Biochemist: This site offers an exposed stretch of backbone beside a hydrophobic patch, with charged side chains around both. How does a nanobody satisfy the polar groups while covering the greasy ones? The target is a ribosomal protein eL8/eL30/eS12/Gadd45 domain-containing protein from Eubacteriales.

Target sequence: MKDKVFNYLGLAARGRLIVNGYNTCIFMAGKGKIKLIIMAEDLSENSAKKMIKLAKSRNIPYRVYGDKESLSHITGRTDSGIFGITDENITKVILEEIDHKKS

Starting nanobody: EVQLVESGGGLVQPGGSLRLSCAASGFNYGVLVLGWFRQAPGQEREFVAAIFWSIGVKDYSDSAEGRFTISRDNAKNTVYLQMNSLKPEDTGVYFCARIRANGNTGTADDWGQGTQVTVSS

In silico complex, binder last:
Amino acid sequence: MKDKVFNYLGLAARGRLIVNGYNTCIFMAGKGKIKLIIMAEDLSENSAKKMIKLAKSRNIPYRVYGDKESLSHITGRTDSGIFGITDENITKVILEEIDHKKS
Amino acid sequence: EVQLVESGGGLVQPGGSLRLSCAASGFNYGVLVLGWFRQAPGQEREFVAAIFWSIGVKDYSDSAEGRFTISRDNAKNTVYLQMNSLKPEDTGVYFCARIRANGNTGTADDWGQGTQVTVSS
């Protein structure tokens, strides 16, 4: 697979370093466990607003990446457009790939 | 390669309006967050407004809210900033940039060259 971000998300899923869904992300963020929030490109505006508010209040980085279908396939999490990464090291490499300027 | 090009700046009287354009090319638009920033002489760049391209969420600074409207045109790959009720303190160079959201703050990169807005009588 050519997409390094999806590769890291798959690794996080196999390592149980990822959670999905709004309620789980709120619970885990309250414990300080969420290091990065990923929102699907096709997430509803209302859901995105709620996740952005959570991310801001907890000072958590957040990005839009992939769509629900692609994210569900690579993570094995059905019908989810919201993911929380719980590992600092995987978060760092994911952010470097998403934010990296390749021409 | 990615590129942002601003246009639409100019000289306007207090109370007037301008519409700025930011043409975006080379981006993965689905994941793109674009923002407008402005810089007055001798000051740091300050956030004005942002839009999440795909999900449509918008954000405004306190000074912009109620007076400015950010929008996008998917067909033209362009983001607009409609500025109404302009004041002398809105004077500055307006930049378009990609935003990386980090909690309650953000950083920006891929800056355009900027477009001058001057509000004076």

Structural biologist: All the structures and outcomes here are computed predictions, with no binding measurements behind them. Numbering runs sequentially along each chain, without an antibody scheme. Each round tests a substitution against the baseline, the best design so far.

Biochemist: The first round is F52W, in CDR2. What does the phenylalanine touch?

Structural biologist: It rests against target I52, Y62 and V64. With tryptophan, the modelled interface deteriorates sharply. The binder can't be placed reliably, perhaps because the larger ring doesn't fit this hydrophobic patch.

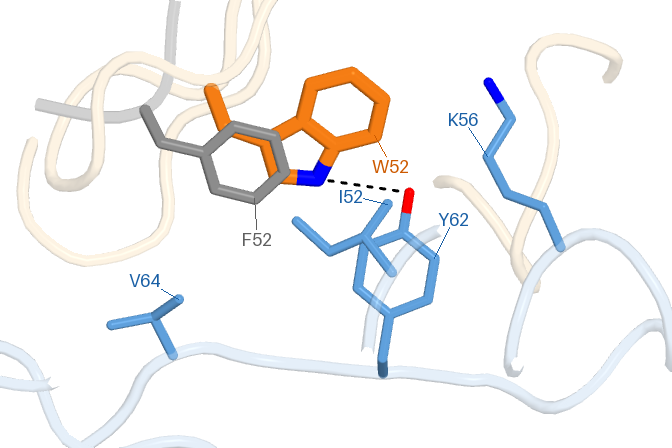
F52W beside target I52, K56, Y62 and V64, with the old side chain gray, the new one orange and target residues blue. Here and below, any dashes link polar atoms that lie close in one sampled model; the text goes by what most predictions agree on, which may be fewer bonds.

Biochemist: What about G30Y, in CDR1?

Structural biologist: The glycine just grazes target E41 and V64. Tyrosine brings a large predicted loss. No dependable arrangement emerges, and I suspect there is little room for a ring here.

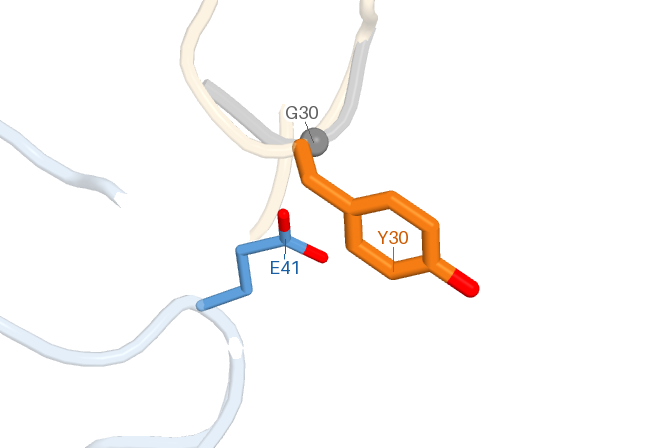
G30Y near target E41, with the variant laid onto the earlier design's pose.

Biochemist: And A101R, in CDR3?

Structural biologist: The alanine lies against target Y62, and its backbone hydrogen-bonds to the Y62 backbone and to target R63. Arginine is predicted to impair binding severely. Its contacts are uncertain, but a positive charge so close to R63 could be repelled.

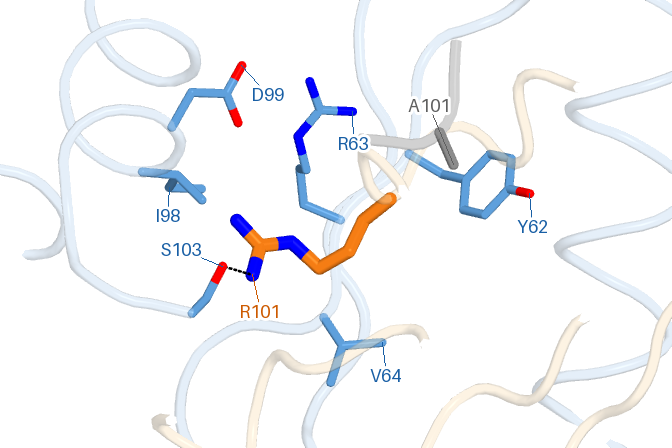
A101R with target Y62, R63, V64 and D99.

Biochemist: How does N102T fare, one position along?

Structural biologist: The asparagine hydrogen-bonds to target R63. The threonine variant is far inferior by the score and has no trustworthy docking. Threonine is polar too, but its shorter, branched side chain may be unable to reach that partner.

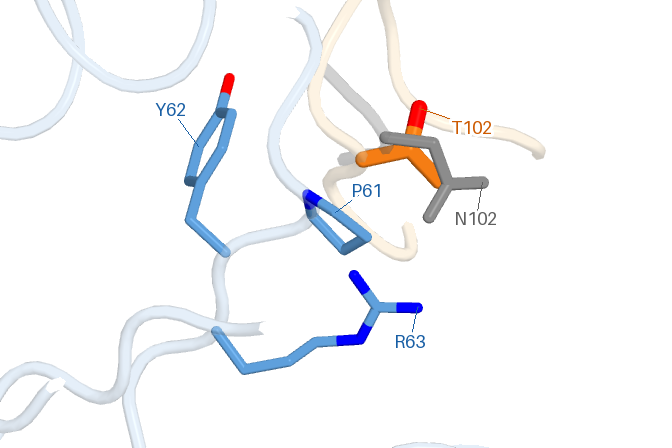
N102T alongside target P61, Y62 and R63.

Biochemist: Back in CDR1, what does V31A do?

Structural biologist: The valine sits against target V64 and Y65. With alanine the modelled interface improves, so V31A enters the baseline. Alanine only brushes target E41, V64 and Y65, and binder F52 loses its contact with V64. The contacts don't explain the gain, though valine's branching may be awkward for this loop.

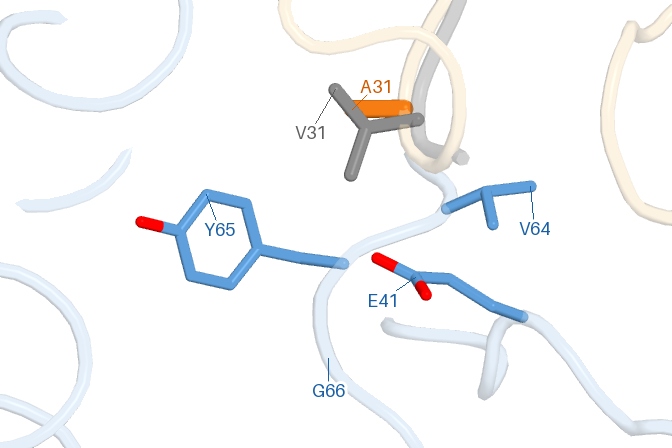
V31A with target E41, V64, Y65 and G66.

Biochemist: What happens with R100G, in CDR3?

Structural biologist: In this baseline, the arginine leans on target D99, forms a salt bridge with it and hydrogen-bonds to its backbone. Glycine is predicted to diminish binding greatly. The binder's placement becomes uncertain, plausibly because those interactions all need the side chain, and glycine also loosens the loop.

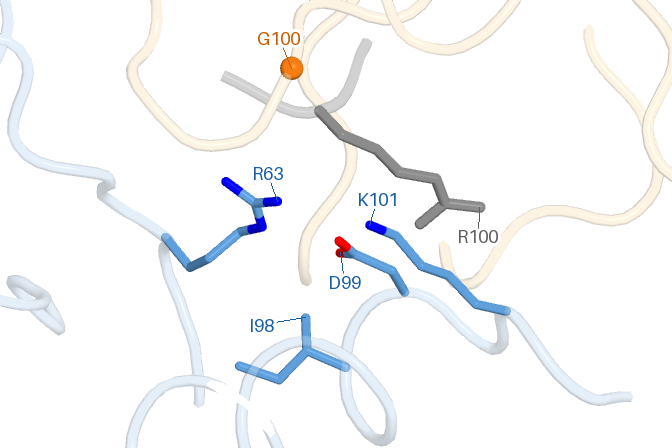
R100G among target R63, I98, D99 and K101.

Biochemist: And N28T, in CDR1?

Structural biologist: The asparagine makes only glancing contact with target E41 and Y65. The substitution gives a large predicted loss. Threonine finds no lasting partner, while binder N104 gains a backbone hydrogen bond to target N59. Those changes don't account for so large an effect.

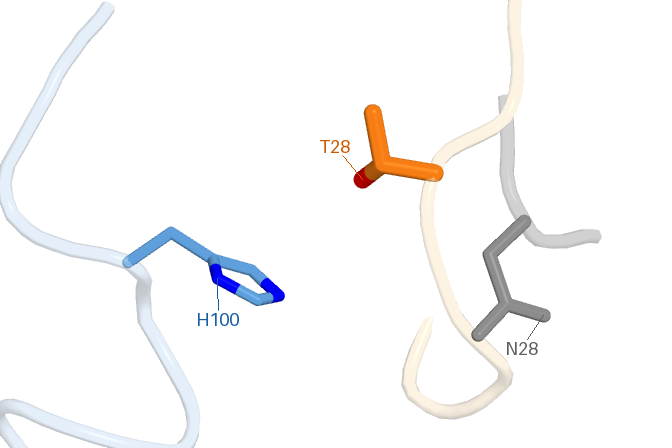
N28T near target H100, with the old binder laid onto the new pose.

Biochemist: What does G103N do to CDR3?

Structural biologist: The glycine makes a backbone-to-backbone hydrogen bond with target I60. With asparagine, the modelled interface deteriorates badly, leaving no credible geometry. That close backbone approach may require glycine's small size or unusual torsion angles.

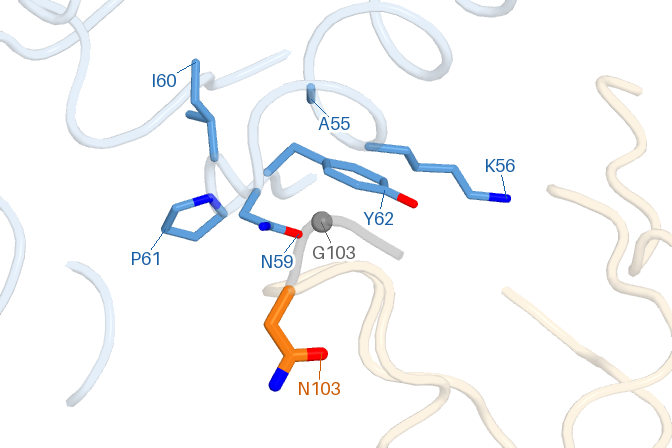
G103N beside target N59, I60, P61 and Y62.

Biochemist: I55L swaps one isomer for another in CDR2. How does it compare?

Structural biologist: The isoleucine contacts target A48 and V64. Leucine is predicted to boost binding and joins V31A in the baseline. It keeps both contacts and also reaches target M39 and L43. Moving the branch farther from the backbone probably fits this hydrophobic surface better.

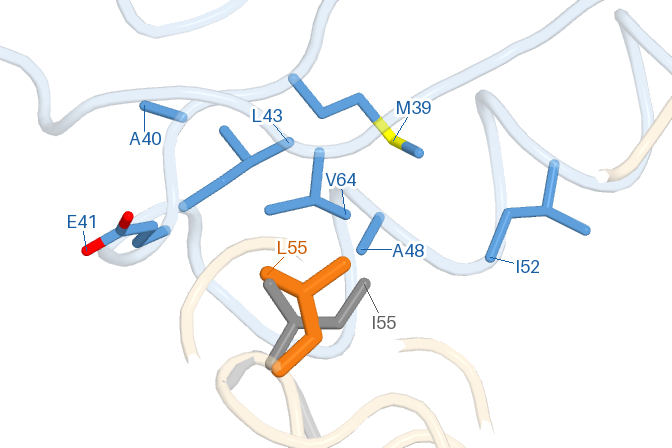
I55L among target M39, L43, A48 and V64.

Biochemist: What about A31N?

Structural biologist: The alanine lightly touches target E41, V64 and Y65. Predicted binding is essentially unchanged, so alanine stays. Asparagine settles against V64. Since it does about as well, valine's drawback seems more a matter of shape or hydrophobicity than size.

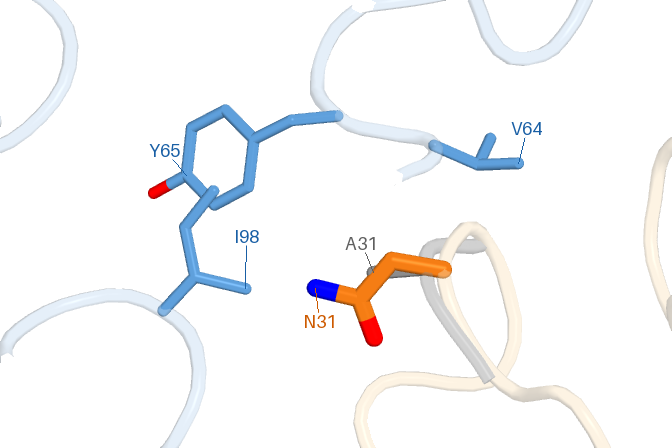
A31N with target V64, Y65 and I98.

Biochemist: And N102L?

Structural biologist: The asparagine still has its hydrogen bond to target R63. Leucine is predicted to impair binding heavily, and the complex can't be modelled with confidence. Leucine resembles asparagine in outline but cannot accept a hydrogen bond, which suggests that the amide matters.

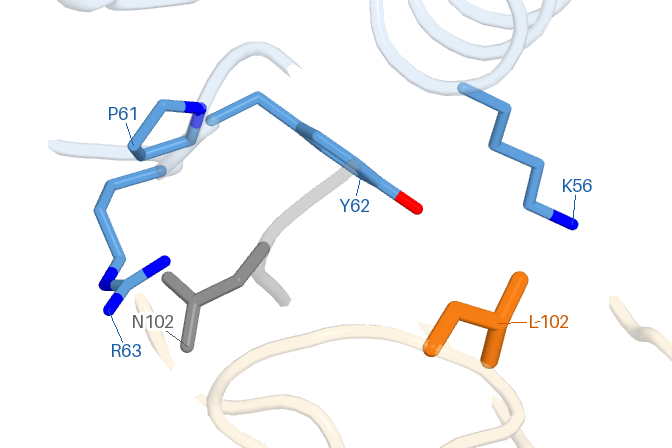
N102L near target P61, Y62 and R63, with the variant laid onto the earlier design's pose.

Biochemist: How does A101Q turn out?

Structural biologist: The alanine touches target Y62 and makes its backbone hydrogen bonds to Y62 and R63. Glutamine gives a predicted gain and is carried forward. It preserves those interactions, while binder F52 regains target V64 and the binder's N104 backbone bonds to target N59. With no new partner for glutamine itself, the benefit may lie in how the loop sits. A longer side chain is evidently tolerated, so arginine's problem may be its charge or still greater bulk.

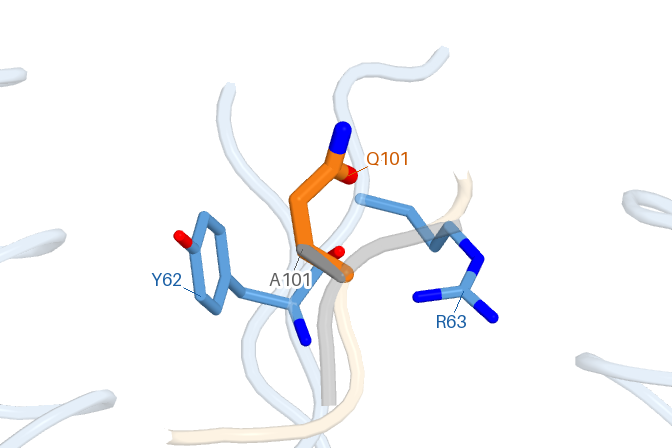
A101Q beside target Y62 and R63.

Biochemist: What does G30L do in this baseline?

Structural biologist: The glycine again skims target E41 and V64. By the score, the leucine variant is far inferior. Leucine lies against E41, and binder D109 gains a salt bridge with target K101, but binder F52 loses V64 and binder S54 loses E41. Taken with tyrosine, this suggests that bulk here disturbs the seating of CDR2.

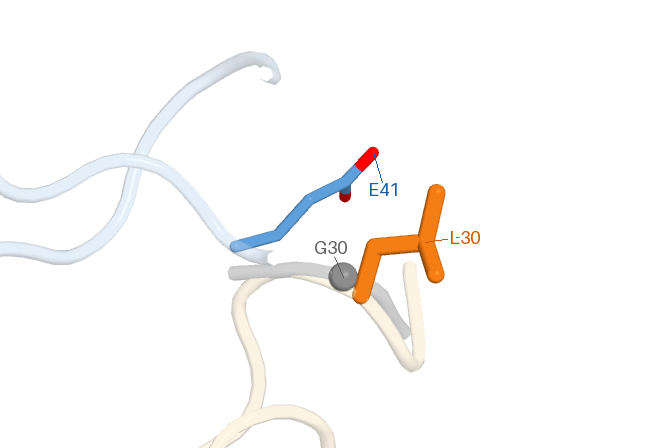
G30L next to target E41.

Biochemist: And G103M?

Structural biologist: The glycine's backbone is paired with that of target I60. Methionine causes a steep predicted loss, with no reliable binding arrangement. Polar and nonpolar replacements both fare poorly, so the likely trouble is having a side chain here at all.

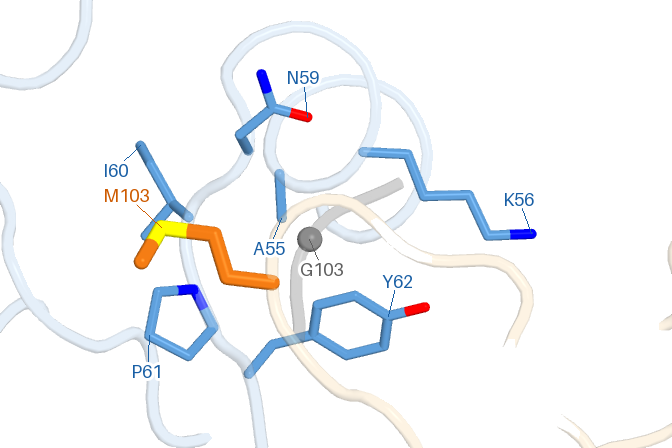
G103M with target A55, K56, I60 and Y62.

Biochemist: What about D110V, toward the end of CDR3?

Structural biologist: The aspartate forms a salt bridge with target K101. The variant is about level by the score, and the baseline keeps aspartate. Valine has no persistent target contact. Binder R100 loses its hydrogen bond to the target D99 backbone and approaches the like-charged target R63, while binder D109 gains a backbone hydrogen bond to K101. That new bond may partly compensate, and the salt bridge appears dispensable.

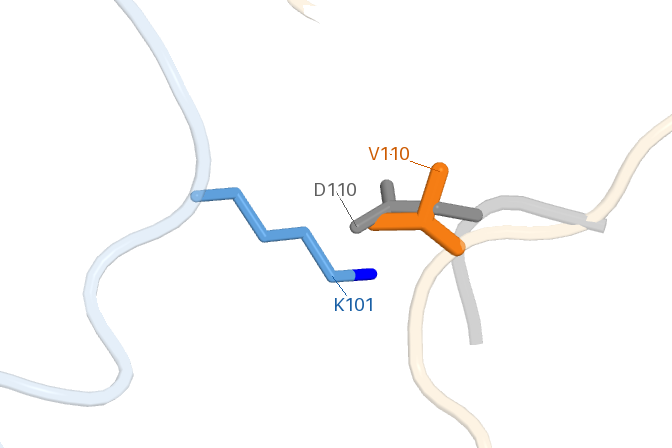
D110V near target K101.

Biochemist: How does N102T behave on the current baseline?

Structural biologist: The asparagine's partner remains target R63. Threonine is predicted to diminish binding, though less drastically than before. It rests on target P61 without the R63 bond, and binder N104 loses its backbone bond to target N59. The substitutions carried forward may together cushion the loss, but asparagine is still preferred.

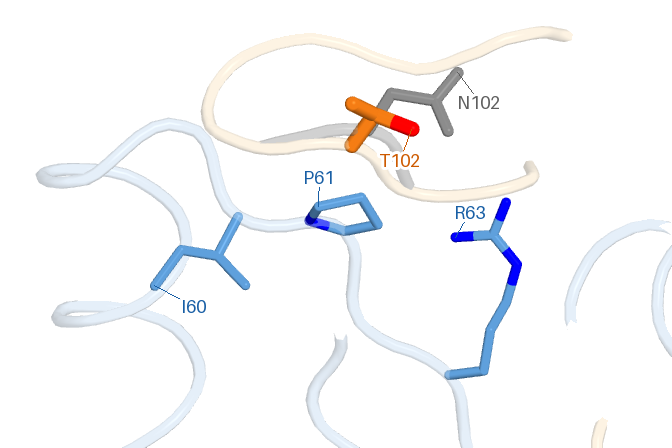
N102T with target I60, P61 and R63.

Biochemist: Which design is best overall?

Structural biologist: V31A/I55L/A101Q, which is far superior to the start by the score and has a confidently predicted interface.

Its sequence: EVQLVESGGGLVQPGGSLRLSCAASGFNYGALVLGWFRQAPGQEREFVAAIFWSLGVKDYSDSAEGRFTISRDNAKNTVYLQMNSLKPEDTGVYFCARIRQNGNTGTADDWGQGTQVTVSS

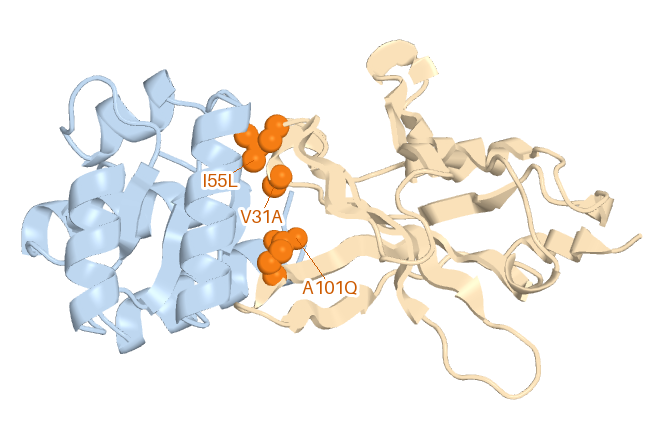
The whole final complex, with the target pale blue, the binder pale orange and the side chains of V31A/I55L/A101Q as orange spheres.

Biochemist: So what does this target want from a binder?

Structural biologist: The predictions favor a CDR3 that runs along target N59 to R63, making backbone hydrogen bonds through binder Q101, G103 and N104. They prefer glutamine at 101, glycine at 103, asparagine at 102 to bond with target R63, and arginine at 100 to engage target D99.

In CDR2, they favor hydrophobic side chains of a particular shape: F52 against target I52, Y62 and V64, and L55 against target L43, A48 and V64. Binder S54 contacts target E41, binder V57 covers target K49 and I52, and binder D59 forms a salt bridge with target K56, though no round tests these positions.

In CDR1, the predictions favor keeping N28 and G30, with alanine or asparagine over valine at 31. Across the binder, they argue against bulk at 30 or 103, tryptophan at 52, arginine at 101, and giving up the polar side chains that reach the target from 100 and 102.